Client: My target is an N-terminal phage integrase SAM-like domain-containing protein from Listeria monocytogenes: MLTDSNRLFSKLAEKWLEQYKNTVRKSTYVAQCLALNKHILPLFGRLKISKITISYCQKQVNDWNSYCKKFSNLIGLTSSIFKYALSIRLFRSNPMYSVIRPKRKKENRREKM

My starting design is an 81-residue minibinder: SSIFEFGVDVIEAMKSTRDPEMKRLLMEGRREGLEDYRERLLARGVSEEEFRRILRRMLRRLRERAGDYEEALRFLDELEQ

Co-folded model of the target and the binder:
Amino acid sequence: MLTDSNRLFSKLAEKWLEQYKNTVRKSTYVAQCLALNKHILPLFGRLKISKITISYCQKQVNDWNSYCKKFSNLIGLTSSIFKYALSIRLFRSNPMYSVIRPKRKKENRREKM
Amino acid sequence: SSIFEFGVDVIEAMKSTRDPEMKRLLMEGRREGLEDYRERLLARGVSEEEFRRILRRMLRRLRERAGDYEEALRFLDELEQ
């Protein structure tokens, strides 16, 4: 694979979404696209994937926890994009695996779209 | 609720995208999510009549968020049917 480790996170997210679209129902795909655009791309999209550190990821996870009940979904979605980058050899480790996950405060996640 | 918030996010995305294919996908994803929600409520013993009442209340709130955006208003009208 001849890929540039300086590729933007948003570009990788776009490529990952192309694959992801075909693996889930339309409702799930739309929900994840919306979450990505609303909460993740503003923080990660313009960053080069090789420059995203564990410390940066931890900061964003802590921020998500302060305003978002569904922050675990954001962690998983972000991690999936790094996992994709690992699978095409753009990256050597997933920084989201090393973040400390805040403890969930509520159990109201049983309502689903 | 999360079903309402998903609806708001869809409307806001429809307002901001110029790509007709993306708008169609947003609407299809919303329809599917709403049908899944209906099925869950019915399985838990909620009547069809009560579901329709919940839906009408949610759509009224969503129309407020749509404002005068005709494409979203037409979509919301379709969902009520």

How does it sit?

Consultant: Every structure and binding effect here is computed, not measured. Two binder helices meet the target. On helix 1, F6 rests against target V30, A31 and L34, while D9 touches target L34 and forms a salt bridge with target K38. On helix 2, L25 lies against target K26, Y29 and V30, and L26 against target L34.

Three acids follow on that helix. E28 pairs with target K26, and D36 with target R25. Between them, E32 lies along target R25 and S27, forms a salt bridge with that arginine, and hydrogen-bonds to that serine and to the backbone of target K26 and S27.

Client: Take residues as the binder's unless we say target. The first trial changes D9, the partner of target K38, and R44, off the interface on helix 2. If we make D9->Q and R44->N, do we lose affinity?

Consultant: Yes, predicted affinity falls, so the start remains the current lead. Q9 only grazes target L34, and N44 stays out of contact. Losing the salt bridge is the likely cost, though neither swap appears alone.

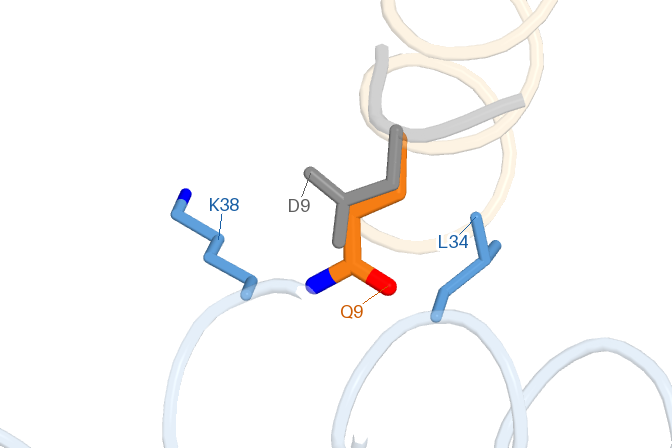
D9->Q beside target L34 and K38, with the old side chain gray, the new one orange and target residues blue. Only one of the repeated predictions is pictured each time, with dashes for its possible hydrogen bonds; the text counts only contacts that most of the models share.

Client: F6 covers the hydrophobic patch around target V30, and E32 holds the polar network. Does the variant with F6->V and E32->F bind more tightly than the current lead?

Consultant: No, far less tightly, by prediction. It has no reliable placement. Phenylalanine cannot reproduce glutamate's salt bridge or hydrogen bonds, a plausible cause, but this trial cannot separate the swaps.

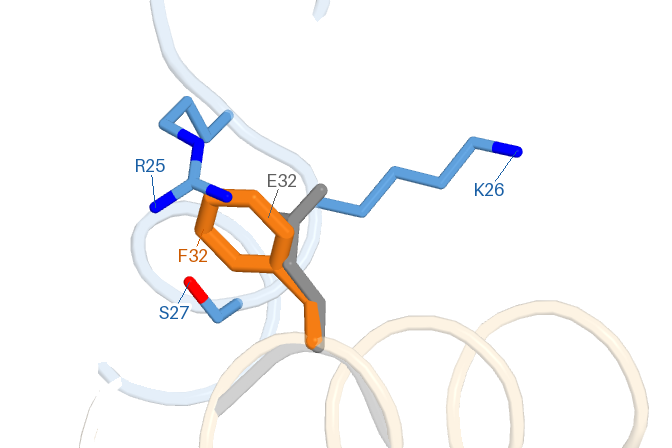
E32->F laid onto the earlier design's pose, with target R25, K26 and S27.

Client: On helix 2, M22 makes no lasting contact and G33 grazes target S27. Does M22->W with G33->L help or hurt?

Consultant: It helps predicted binding, and both swaps enter the current lead. W22 settles against target V30 and C33, while L33 still only grazes target S27. L25 trades target Y29 for target K21, and D9 leaves target L34. The large indole probably buries more hydrophobic surface, though the gain belongs to the pair.

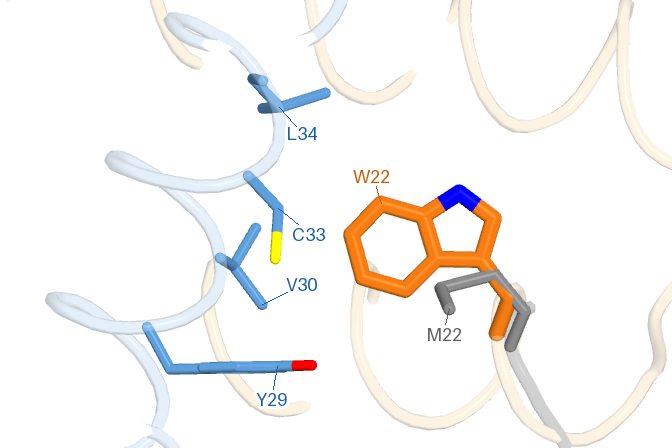
M22->W with target Y29, V30, C33 and L34.

Client: S2, on helix 1, has no regular partner, and L26 leans on target L34. In which direction do S2->K and L26->M push binding?

Consultant: Sharply downward, as modelled. K2 presses against target K70, bringing positive charges together, and M26 shifts to target V30. Repulsion and the lost leucine contact could both contribute.

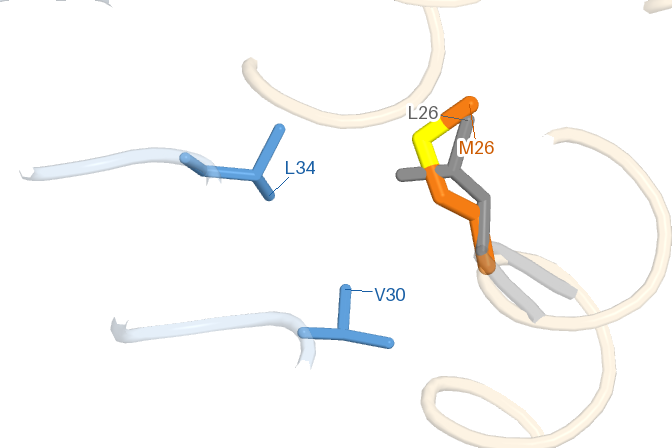
L26->M with target V30 and L34.

Client: R30, on helix 2, has no stable contact, and L33 skims target S27. If we make R30->Y and L33->G, do we lose affinity?

Consultant: No, we are predicted to gain it. This becomes the current lead, carrying W22 and Y30, with glycine restored at 33. Y30 finds no lasting partner and G33 still skims target S27, so the contacts don't explain the gain.

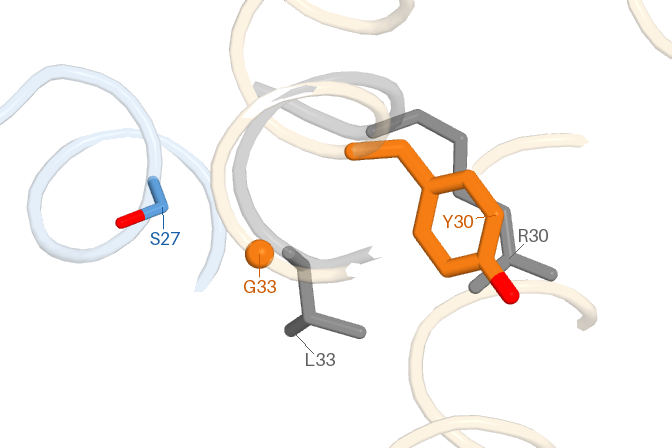
L33->G and R30->Y with target S27.

Client: L25 now rests on target K26 and Y29, and G29, on helix 2, brushes target K26, S27 and V30. Do L25->R and G29->S give tighter binding?

Consultant: No, predicted binding is far weaker, with no dependable pose. Arginine brings positive charge near target lysines, and serine may crowd a spot where glycine lets the helix approach closely.

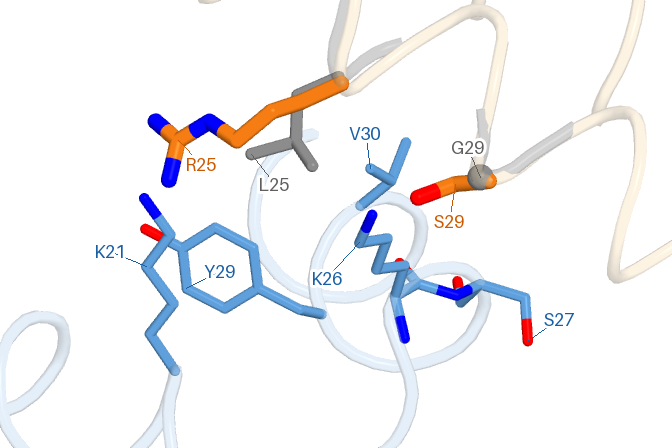
L25->R and G29->S laid onto the earlier pose, with target K21, K26, S27, Y29 and V30.

Client: E5, on helix 1, sits near the like-charged target E111, and D36 pairs with target R25. Does E5->N with D36->E help or hurt?

Consultant: Neither, in the prediction, so the current lead stays. N5 removes the like-charge encounter. E36 keeps the salt bridge, lies along target R25 and hydrogen-bonds to target S27. E32 gains contact with target K26, but W22 loses target V30. These changes may be minor, or may cancel.

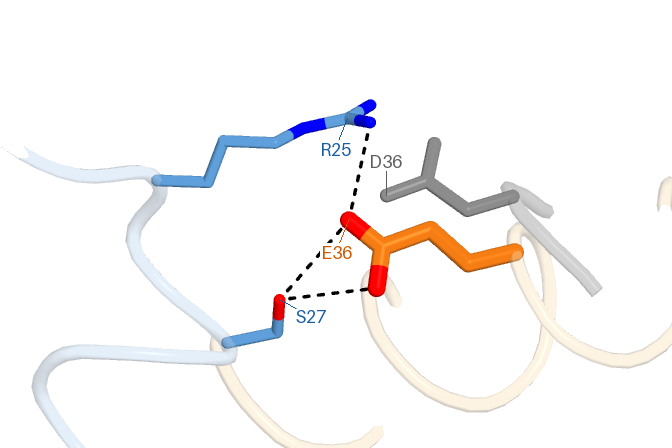
D36->E with target R25 and S27.

Client: S2 now just reaches target K70, and F6 covers target V30, A31 and L34. In which direction do S2->Y and F6->V push binding?

Consultant: Nowhere; computed binding stays about level, and neither swap is kept. Y2 rests against target K70, while V6 merely brushes target L34. Either the ring at 6 is dispensable or tyrosine compensates. This points toward E32->F as the larger problem in the second trial.

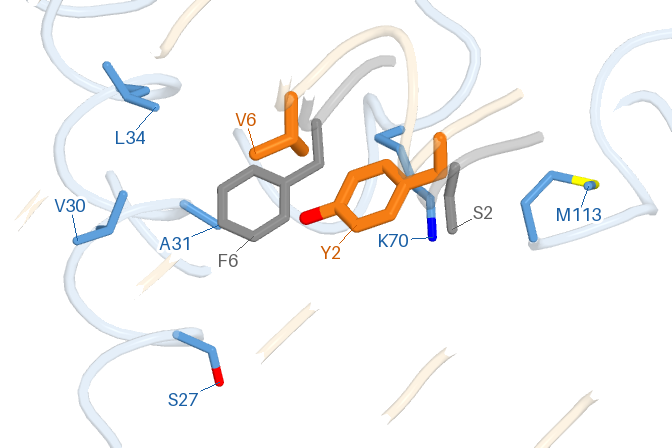
F6->V and S2->Y with target V30, A31, L34 and K70.

Client: F6 sits on that same patch, and D9 pairs with target K38. If we make F6->W and D9->V, do we lose affinity?

Consultant: Yes, predicted affinity falls steeply. W6 meets target S27 and A31, giving up target V30 and L34. V9 touches target L34 and M113 but cannot form the salt bridge. Lost charge pairing fits both swaps at 9, and the bigger ring may also fit poorly.

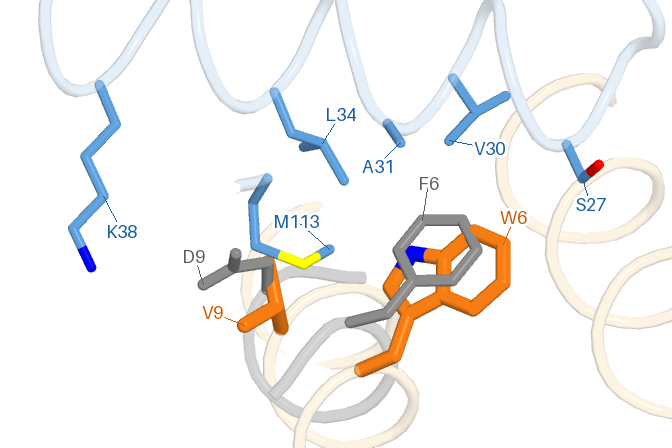
F6->W and D9->V with target S27, V30, A31, L34, K38 and M113.

Client: A13, on helix 1, grazes target L34, and E32 grips target R25, K26 and S27. Does the variant with A13->V and E32->L bind more tightly?

Consultant: No, it is expected to bind far less tightly, and its position is uncertain. Leucine probably leaves the target's hydrogen-bond donors without a partner, although valine's extra bulk could matter too.

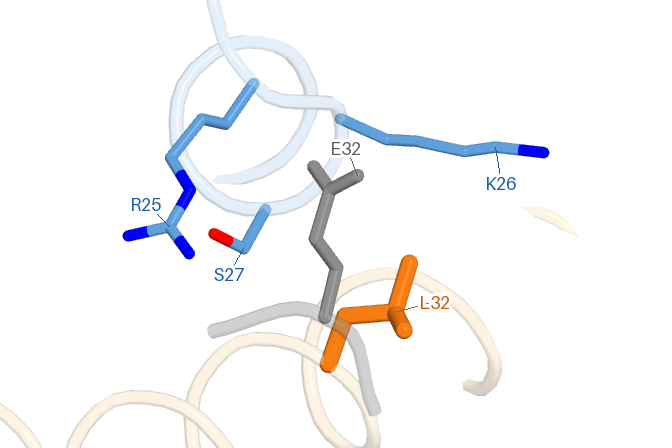
E32->L with target R25, K26 and S27.

Client: G29 lightly meets target K26, S27 and V30, and D36 bridges to target R25. Does G29->H with D36->W help or hurt?

Consultant: It hurts predicted binding badly, and no clear pose emerges. Histidine may not fit where glycine sits, and tryptophan gives up the charge that complements the arginine.

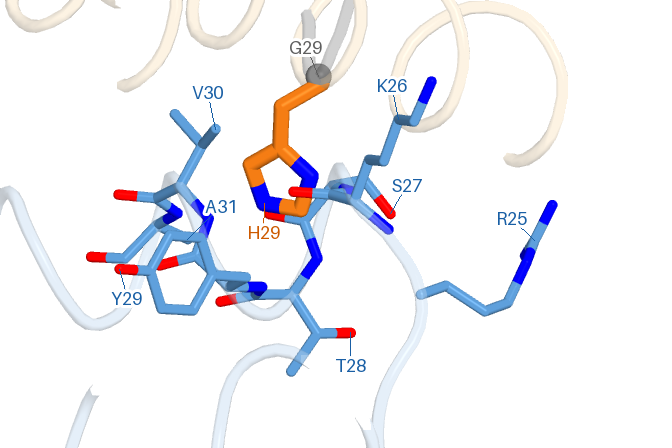
G29->H laid onto the earlier pose, with target R25 through A31.

Client: L25 leans on target K26 and Y29, and E28 pairs with that same lysine. In which direction do L25->N and E28->K push binding?

Consultant: Far downward, by prediction. N25 hydrogen-bonds to target K26 but loses leucine's hydrophobic contacts. K28 lies against that lysine with no salt bridge. Poorer packing and the reversed charge are both plausible causes.

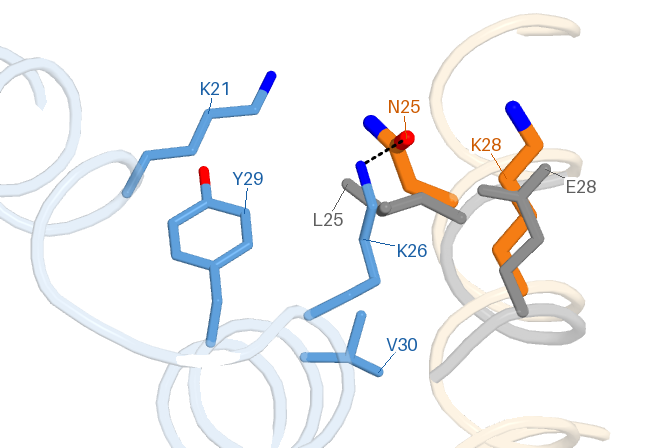
L25->N and E28->K with target K21, K26, Y29 and V30.

Client: V10, on helix 1, skims target V30 and L34, and E28 has its bridge to target K26. If we make V10->A and E28->L, do we lose affinity?

Consultant: No, predicted affinity is roughly kept, and the current lead stands. A10 grazes target L34, and L28 lies against target K26. The salt bridge looks replaceable, perhaps because lysine's long carbon chain also offers hydrophobic contact.

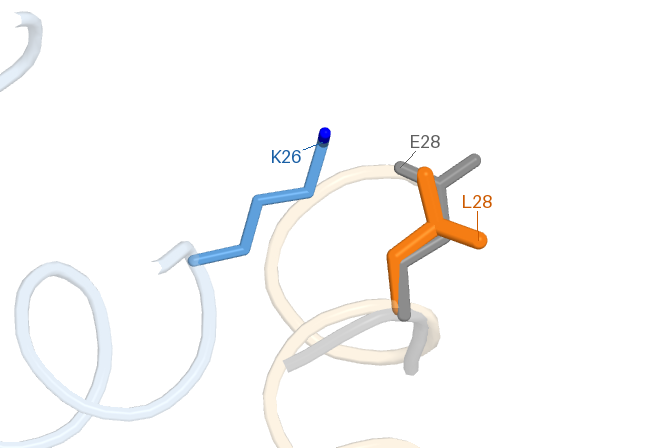
E28->L with target K26.

Client: Back to L25, against target K26 and Y29, and G29, close to target S27. Do L25->E and G29->Y give tighter binding?

Consultant: No, modelled binding is much weaker, without a trustworthy placement. An acid might suit the nearby target lysines, but it sacrifices leucine's hydrophobic surface, and tyrosine probably needs more room than position 29 offers.

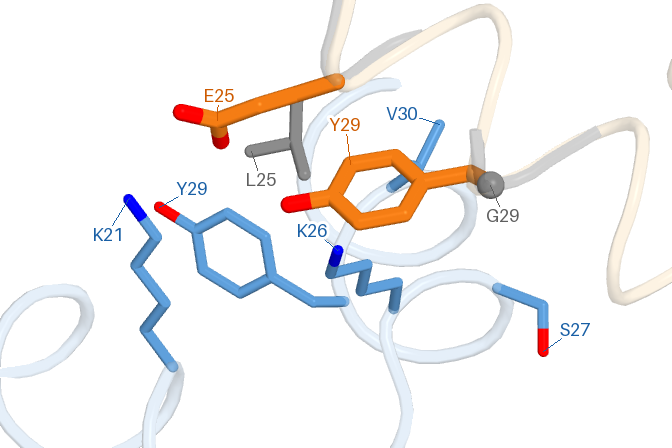
G29->Y and L25->E laid onto the earlier pose, with target K21, K26, S27, Y29 and V30.

Client: L26 touches target L34, and E32 engages target R25 through S27. Does L26->M with E32->Y help or hurt?

Consultant: It hurts greatly in the prediction, leaving the pose unresolved. Tyrosine's hydroxyl is probably no substitute for a charged carboxylate. Still, L26->M also features in an earlier large loss, so it may share the blame.

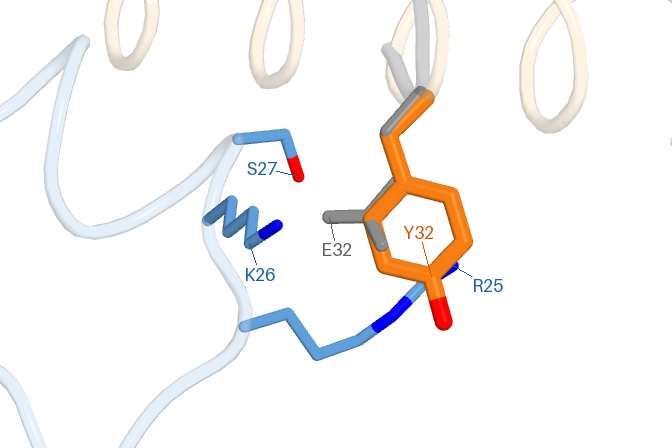
E32->Y laid onto the earlier pose, with target R25, K26 and S27.

Client: S2 brushes target K70, and G29 brushes target K26, S27 and V30. In which direction do S2->Q and G29->P push binding?

Consultant: Steeply downward, as computed, with no convincing pose. Proline lacks the backbone amide hydrogen a helix needs, so it may distort helix 2 in the middle of the interface.

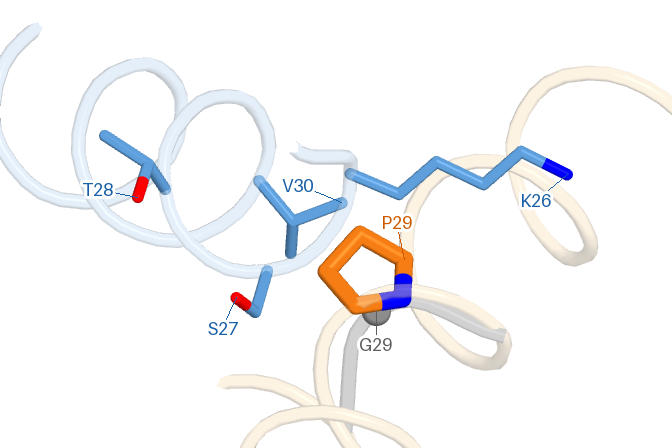
G29->P laid onto the earlier pose, with target K26, S27, T28 and V30.

Client: G33 grazes target S27, and D36 pairs with target R25. If we make G33->A and D36->E, do we lose affinity?

Consultant: No, expected affinity is about the same, and neither swap is adopted. A33 grazes the same serine, while E36 keeps the bridge and again hydrogen-bonds to target S27. Either acid seems to serve at 36.

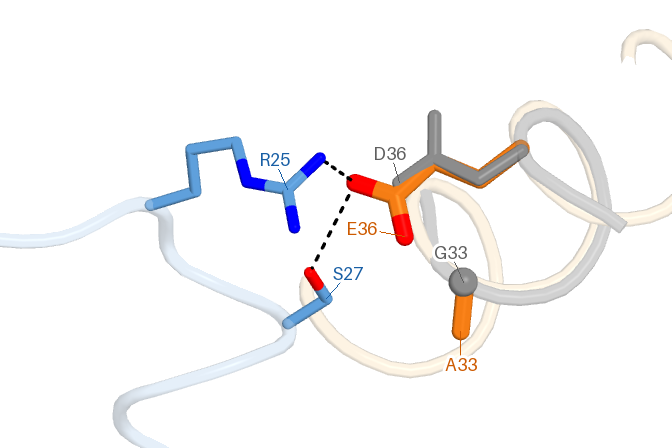
D36->E and G33->A with target R25 and S27.

Client: L25 contacts target K26 and Y29, and E32 has its salt bridge and hydrogen bonds. Does the variant with L25->Y and E32->N bind more tightly?

Consultant: No, far less tightly, as predicted. Y25 keeps leucine's partners and adds packing and a hydrogen bond with target K21. N32 only skims target K26 and S27, while F6 loses target L34 and W22 loses target V30. The shorter, neutral amide probably costs more than tyrosine can offer.

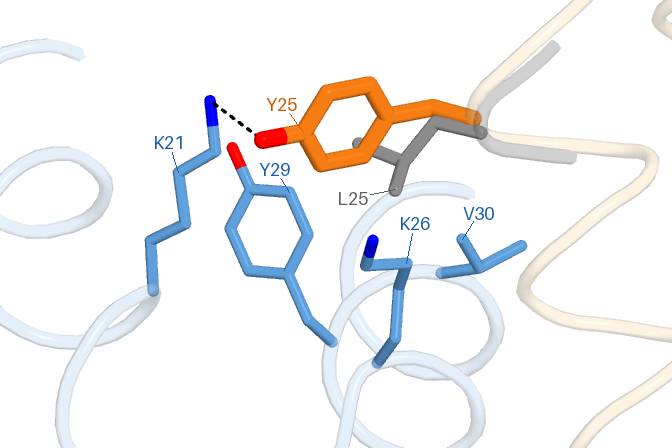
L25->Y with target K21, K26, Y29 and V30.

Client: F6 covers target V30, A31 and L34, while G29 just meets target K26, S27 and V30. Does F6->I with G29->W help or hurt?

Consultant: It hurts predicted binding severely. W29 spreads over target S27, V30, A31 and L34 and hydrogen-bonds to that serine's backbone. But I6 is out of contact, and E32 loses its backbone hydrogen bonds and its packing against target R25. The indole seems to gain its place by displacing other interactions.

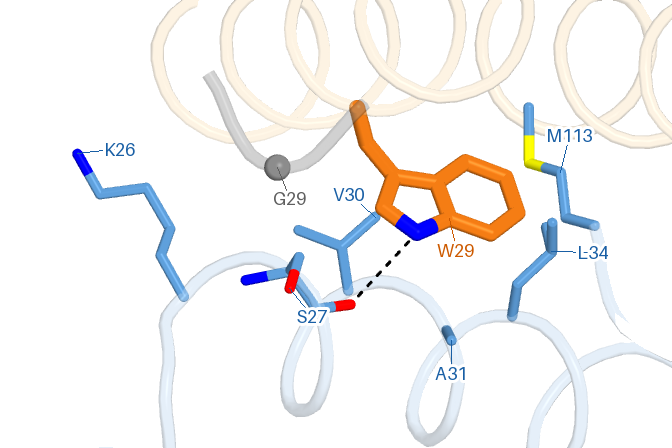
G29->W with target K26, S27, V30, A31, L34 and M113.

Client: Which design comes out best overall?

Consultant: The one from the fifth trial, which differs from the start by M22->W and R30->Y. It is predicted to bind far better than the start, with a confidently modelled interface: SSIFEFGVDVIEAMKSTRDPEWKRLLMEGYREGLEDYRERLLARGVSEEEFRRILRRMLRRLRERAGDYEEALRFLDELEQ

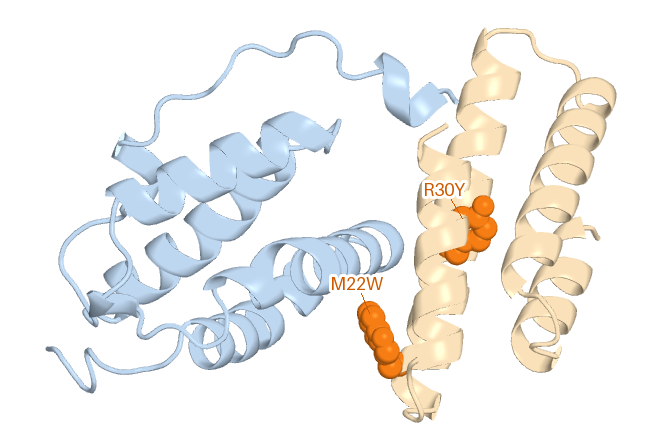
The final complex, with the target pale blue, the binder pale orange and side chains that differ from the start as orange spheres.

Client: So what does this target want from a binder?

Consultant: The swaps come in pairs, so each position's role is inferred. The predictions favor glutamate at 32, facing target R25 through S27, with glycine at 29 for close approach and leucine at 25 against target K26 and Y29. Every trial replacing one of these fares far worse.

They also favor hydrophobic cover for target V30, A31, C33 and L34, supplied by W22, L26 and F6, although valine at 6 is tolerated alongside Y2. Keep an acid at 9 for target K38 and either acid at 36 for target R25. Position 28 accepts glutamate or leucine, and Y30 comes along without an evident interface role.

The predictions argue against bulk or proline at 29, neutral side chains at 32, and new positive charges beside target K26 or K70. Extra contacts are unlikely to pay if they disturb the network around E32.